Fitting a nanobody to a phage DUF4326 protein

The surface covered here is a helical patch of greasy and positively charged side chains, beside the C-terminal tail of a DUF4326 domain-containing protein from Pseudoalteromonas phage J2-1. The binder is a 114-residue nanobody. All structures and binding effects below are computed, not measured.

Target: MKPEVINKYKEKGGVYIGRGSYWGNPYPINESIGDTREVVIAKYKHHLRKLYKEDKDKFMKELSKLSGNKLSCFCKPKPCHGDIIVEVWEILIGGHS

Starting nanobody: QVQLVESGGGLVQAEGSLRLSCLVSGDTDLNFLIGWYRQAPGKQREFVARIQGNYPPLYADSVRGRFTISKDNSKKTLYLQMGSLQPEDTAVYYCRLRSFGDYWGQGTQVTVSS

In silico complex, binder last:
């Protein structure tokens, strides 16, 4: 079942995907240096590619754990790195048709 | 950089066969969502077939039983074996990879004459 990103302040539980976790985005939003939300999300795509390349088996194991779970972060309803995780889950596990 | 290059298109008579290839280069593998689309003149691009990882392939109804999609992970190449070709199969065929990005090839022309 497809994971769903939730806001940690509004719903409890789920798998934490914020900083410090395996899924954490190492790029904080910092508009003073040009790291807007859109830029940081784009950088996160490259980060995920790196995780996959470094250890594909671990990446797939961690991704599979997300099935049927809520993904907890602080940014919803705004776009966040969790949206990329859900997209990658659909591509590698869930499928598109 | 990920790039997709289609080849194997050409002119073939109705009821004939043709095999398309899509060579994937760059920092990726073929475990993602990879497949074929086609676009006939004046029509929208349409789904033909796809593979997701090692799951059974999915086909559009119009090609089921006539086309076979396959891949060779070691050669990073996707294939489309097209049989029992008909004039309505005439189109530009595109390879598409969806991974951490969404990548398309430039296409290869398939023309089926009667």
């Amino acid at each position: 079942m497809k994971p769903e990103v939730i806001n940690k302040y509004k719903e409890k539980g789920g798998v934490y995907i914020g900083r410090g976790s395996y899924w954490g985005n190492p790029y904080p939003i910092n508009e003073s240096i040009g790291d807007t939300r859109e830029v940081v999300i784009a950088k996160y795509k490259h980060h995920l590619r790196k995780l996959y390349k470094e250890d594909k088996d671990k990446f797939m194991k961690e991704l599979s754990k997300l099935s049927g779970n809520k993904l907890s972060c602080f940014c919803k309803p705004k776009p966040c790195h969790g949206d990329i995780i859900v997209e990658v889950w659909e591509i590698l596990i869930g499928g598109h048709s | 950089q990920v790039q997709l290059v289609e080849s194997g298109g050409g002119l073939v008579q109705a009821e004939g066969s043709l095999r398309l290839s899509c060579l994937v280069s760059g920092d990726t593998d073929l475990n993602f969502l990879i497949g074929w689309y086609r676009q006939a003149p004046g029509k929208q691009r349409e789904f033909v077939a796809r593979i997701q990882g090692n799951y059974p392939p999915l086909y559009a109804d119009s090609v089921r039983g006539r086309f076979t999609i396959s891949k060779d992970n070691s050669k990073k190449t996707l294939y489309l074996q097209m049989g029992s070709l008909q004039p309505e199969d005439t189109a530009v065929y595109y390879c598409r990879l969806r991974s951490f990005g969404d990548y398309w090839g430039q296409g290869t022309q398939v023309t089926v004459s009667s």

Numbering runs sequentially along each chain, not by an antibody scheme. Mutations are always in the binder, and each design is built on and compared with the incumbent, the best so far.

1. In the starting binder, D27 (CDR1) forms a salt bridge with target K53, F32 (CDR1) rests on target Y52, I91 and L92, and Y55 (CDR2) grazes target I93. Is predicted binding up, down or flat after D27E/F32T/Y55T? Far down. No reliable pose emerges. Losing the F32 ring is a plausible cause, though the mutations cannot be separated.

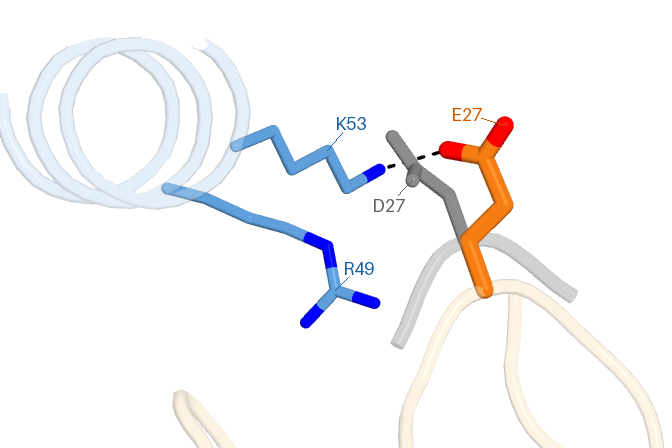
D27E near target R49 and K53, with the old side chain gray, the new one orange and target residues blue. Only one of the repeated predictions is pictured each time, with dashes for its possible hydrogen bonds; a bond that most other predictions lack is treated as absent in the text.

2. Binder D29 (CDR1) hydrogen-bonds to target Y52 and pairs with target K56. In CDR2, G53 has no steady contact and Y55 only brushes target I93. Will D29E/G53Y/Y55R let the binder engage more strongly? Yes, the prediction is stronger, and this becomes the incumbent. The pose shifts: binder Y53 lies against target M60 and L92, R55 hydrogen-bonds to the target's G94 backbone, and E29 leans on target Y52. Binder D27 gains a salt bridge to target R49, and L33 reaches target I91. Covering more hydrophobic surface probably helps, but the credit is shared.

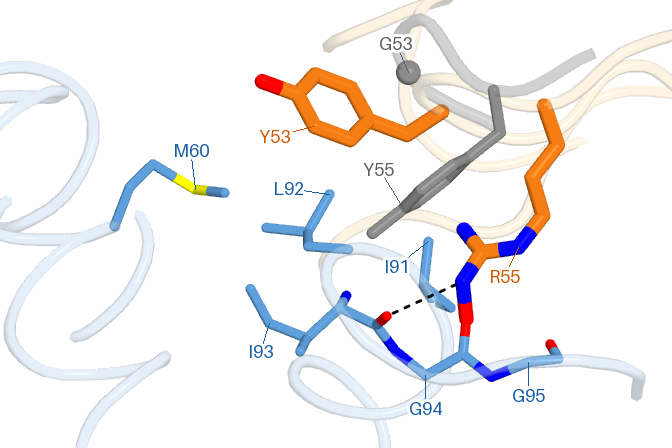
Y55R and G53Y with target M60 and I91 through G95.

3. Binder F32 covers target Y52, I91 and L92, with L33 next door on I91. F100 (CDR3) nestles among target L48, R49, Y52, F59 and V88. How does predicted affinity change with F32G/L33I/F100V? It falls. In a shifted pose, I33 keeps its contact, but G32 hardly reaches the target and V100 loses V88. Smaller residues likely leave the hydrophobic patch underfilled.

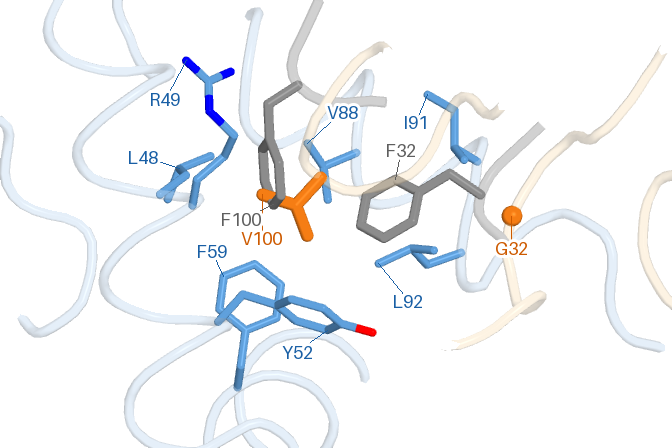
F100V and F32G with target L48, R49, Y52, F59, V88, I91 and L92.

4. Binder D27 pairs with target R49 and K53, R55 holds the target's G94 backbone, and F100 fills its pocket. Would you expect D27Y/R55S/F100W to push affinity up or down? Sharply down, in the prediction, with no trustworthy pose. Tryptophan may be too bulky, but removing the two charged side chains could matter as much.

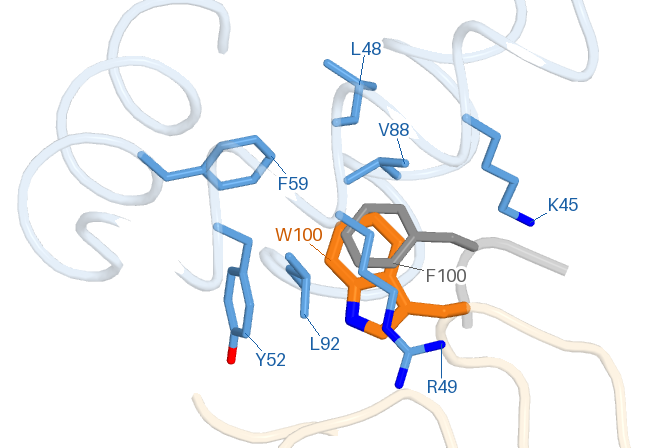
F100W among target K45, L48, R49, Y52, F59, V88 and L92.

5. Binder S99, in CDR3, just skims target I91. Does S99D improve predicted binding? No, it is a regression. D99 forms a salt bridge with target R49, while binder D27 loses its own. The new acid seems to take over a partner already in use.

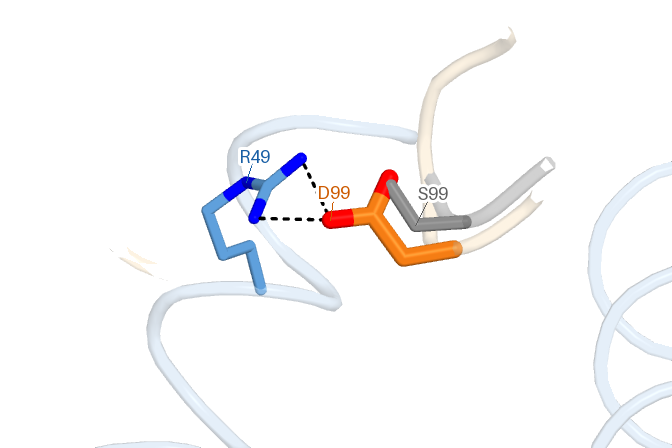
S99D beside target R49.

6. Binder D27 lies against target R49 and makes salt bridges with it and K53. Is computed binding up, down or flat after D27N? Flat, and the incumbent stays. N27 still touches R49 and hydrogen-bonds to it, suggesting that a neutral polar group of similar shape can stand in for the charge.

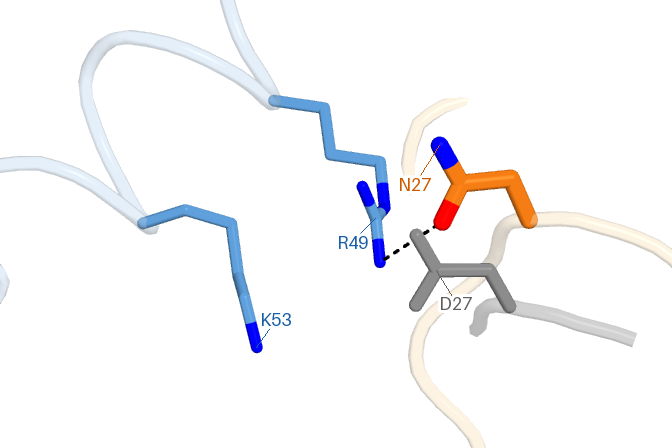
D27N with target R49 and K53.

7. Binder N31, in CDR1, has no lasting contact with the target. Will N31D make the binder engage more strongly? Yes, more strongly by prediction, and it is carried into the new incumbent. D31 only brushes target Y52 and K56, while binder E29 settles against target R49 and D27 eases away, keeping its salt bridges. Extra negative charge near this basic surface may explain the gain.

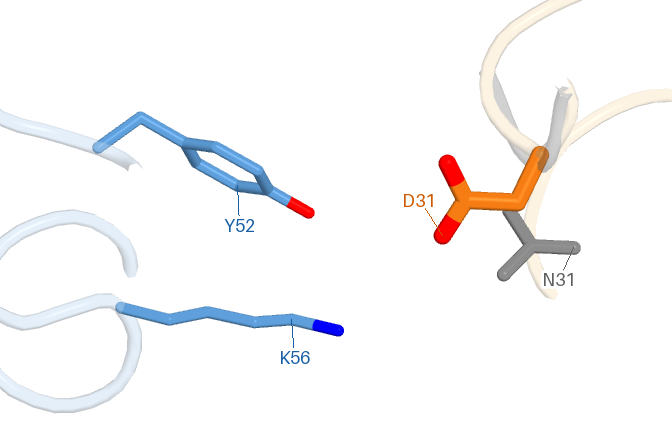
N31D near target Y52 and K56.

8. Binder E29 now rests against target R49 in a salt bridge. What does E29K do to predicted affinity? It falls steeply, and the binder finds no convincing placement. Reversing the charge probably turns attraction into repulsion.

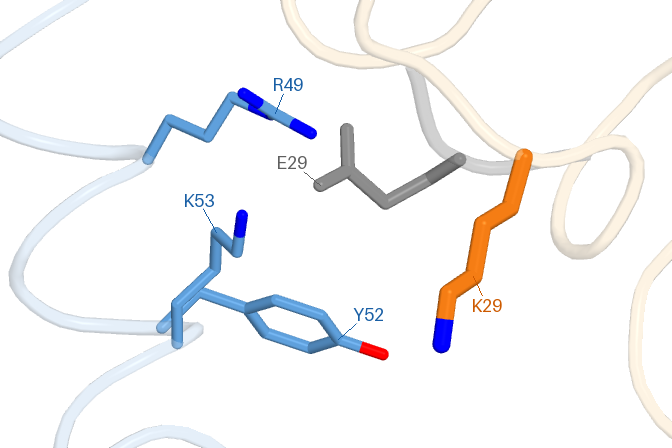
E29K, laid onto the incumbent's pose, with target R49, Y52 and K53.

9. In CDR1, binder T28 grazes target R49, while L30 and I34 make no steady contact. Which way do you think T28S/L30I/I34M moves affinity? Far down, the prediction says. The mutated positions touch the target no more than before, yet binder L33 loses target I91, Y53 loses target L92, and E29 sits less snugly on R49. These residues may shape the loop that presents their neighbors.

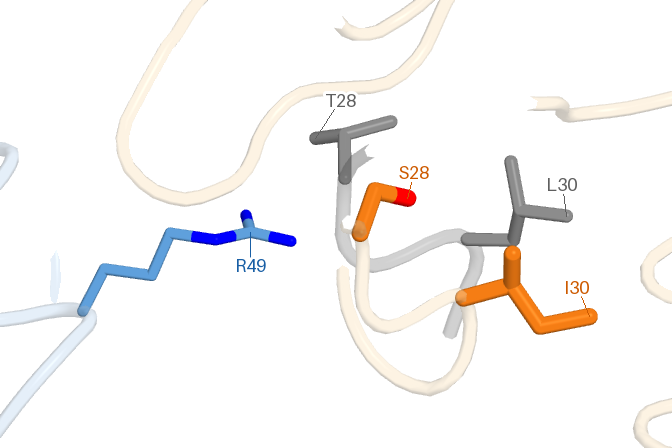
T28S and L30I near target R49.

10. Binder F32 sits on target Y52, I91 and L92, Y53 covers target M60 and L92, and S99 skims target I91. Is F32N/Y53F/S99A a predicted improvement? No, it is a large regression, without a dependable pose. Polar asparagine on a greasy patch is the likeliest culprit, although it is not tested alone.

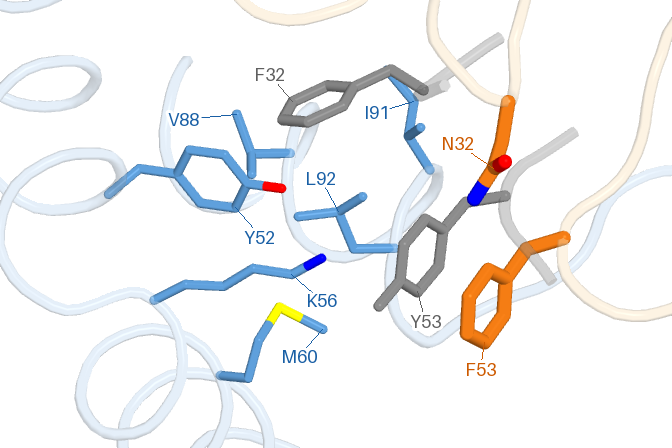
Y53F and F32N, laid onto the incumbent's pose, with target Y52, K56, M60, V88, I91 and L92.

11. Binder R50 (CDR2) lies along target H96 and hydrogen-bonds to its backbone. In CDR3, R98 grazes target I91 and F100 occupies the pocket. Where does modelled binding go after R50H/R98I/F100I? Far down, with no credible complex. Histidine may fall short of the target's tail, and isoleucine may fill the pocket less well than a ring.

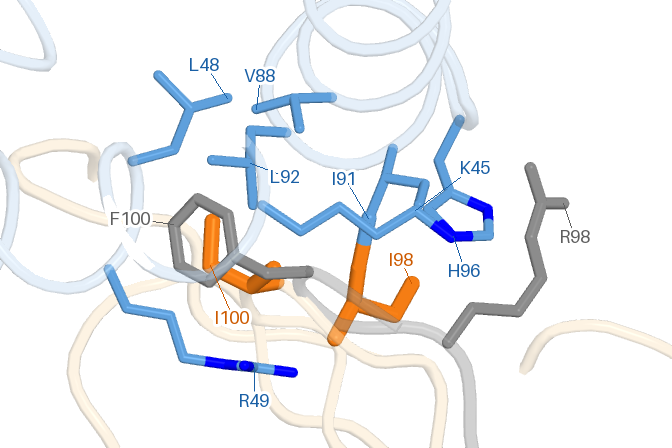
F100I and R98I with target K45, L48, R49, V88, I91, L92 and H96.

12. Binder E29 still pairs with target R49. Will E29V give stronger engagement? No, it is predicted to be weaker. V29 touches target K53 instead, binder L33 loses target I91, and Q52 loses its bond to the target's E90 backbone. New bonds from binder D31 to target Y52 and K56 apparently do not compensate. Removing this acid costs less than reversing it, consistent with an electrostatic role.

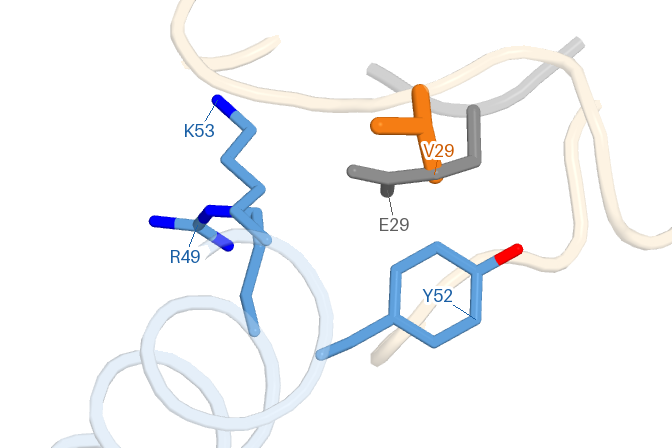
E29V with target R49, Y52 and K53.

13. Binder S99 lightly touches target I91, in an incumbent that now carries D31. How does predicted affinity respond to S99D here? It falls heavily, further than in design 5, and no pose is reliable. Acids may be crowding around target R49, but there are no contacts to confirm this.

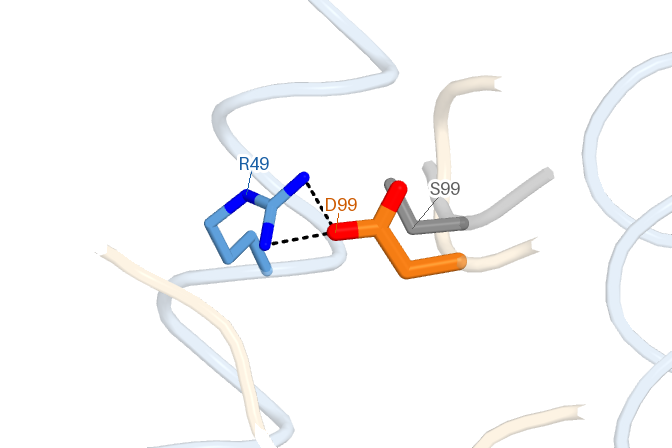
S99D with target R49.

14. Binder D27 pairs with target R49 and K53, T28 brushes R49, and Y53 covers target M60 and L92. Would you guess that D27Q/T28D/Y53T raises or lowers affinity? It lowers predicted affinity greatly. Q27 stays in contact without salt bridges, D28 pairs with R49 while binder E29 loses it, and T53 has no steady contact. Both the exchange of partners and the lost ring may contribute.

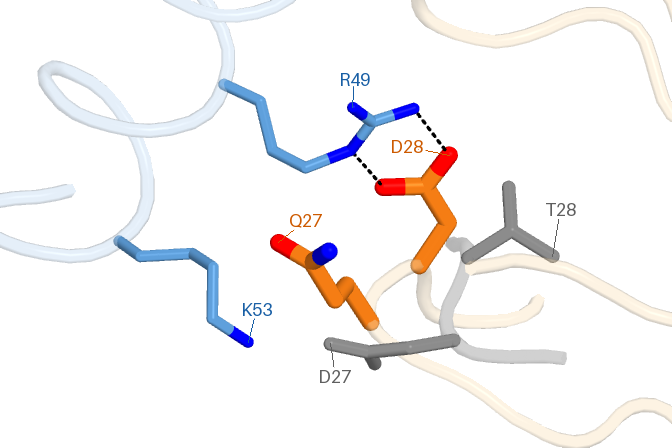
D27Q and T28D with target R49 and K53.

15. Binder T28 makes only glancing contact with target R49. Does T28M improve computed binding? No, it is a large regression. M28 presses against R49, but binder E29 fits there less closely and L33 loses target I91. These modest changes do not fully explain the drop; threonine may help set the shape of CDR1.

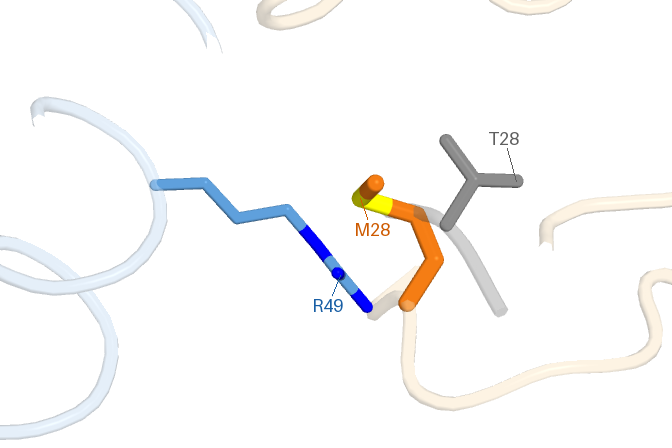
T28M beside target R49.

16. Binder T28 skims target R49, E29 pairs with it, and I34 has no steady target contact. Is predicted binding up, down or flat after T28S/E29D/I34M? Far down, with no well-defined pose. Aspartate keeps the charge but shortens the reach. However, T28S and I34M also appear in design 9, so the shorter acid need not be responsible.

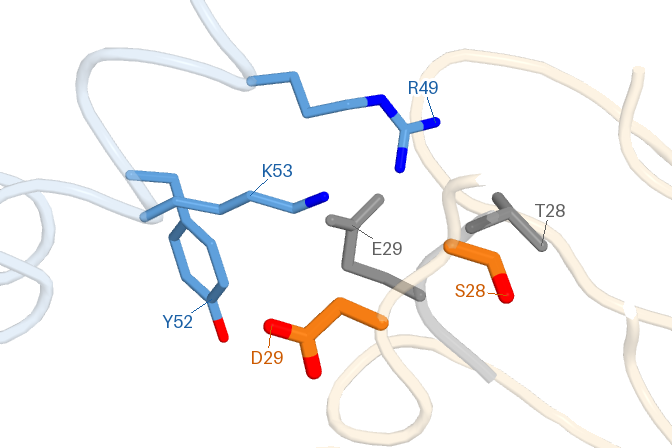
E29D and T28S with target R49, Y52 and K53.

The best overall is design 7, carrying D29E/N31D/G53Y/Y55R. It is predicted to bind far better than the starting nanobody, with moderate confidence in the modelled interface.

Final sequence: QVQLVESGGGLVQAEGSLRLSCLVSGDTELDFLIGWYRQAPGKQREFVARIQYNRPPLYADSVRGRFTISKDNSKKTLYLQMGSLQPEDTAVYYCRLRSFGDYWGQGTQVTVSS

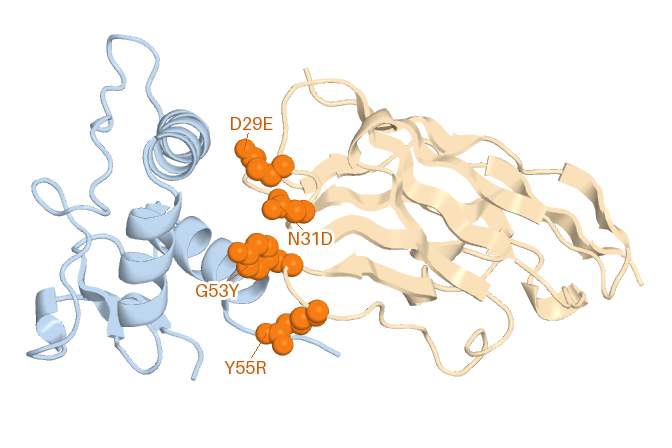
The final complex, with the target pale blue, the binder pale orange and side chains that differ from the start as orange spheres.

The predictions favor aromatic cover for the target's hydrophobic patch: binder F100 among target L48, R49, Y52, F59 and V88, F32 over target Y52, I91 and L92, and Y53 on target M60 and L92, with L33 assisting at I91. Every design replacing one of these rings fares worse, though always alongside other mutations.

At the target's basic rim of R49, K53 and K56, they favor acids at binder positions 29 and 31, while position 27 accepts aspartate or asparagine. Toward the tail, long polar side chains at binder R50, Q52 and R55 hydrogen-bond to the target's backbone between E90 and H96.

They disfavor lysine or valine at binder position 29, aspartate at 99, and disturbing T28 or the CDR1 residues that appear to support the loop. A new salt bridge seems to offer little when it takes target R49 from an existing partner.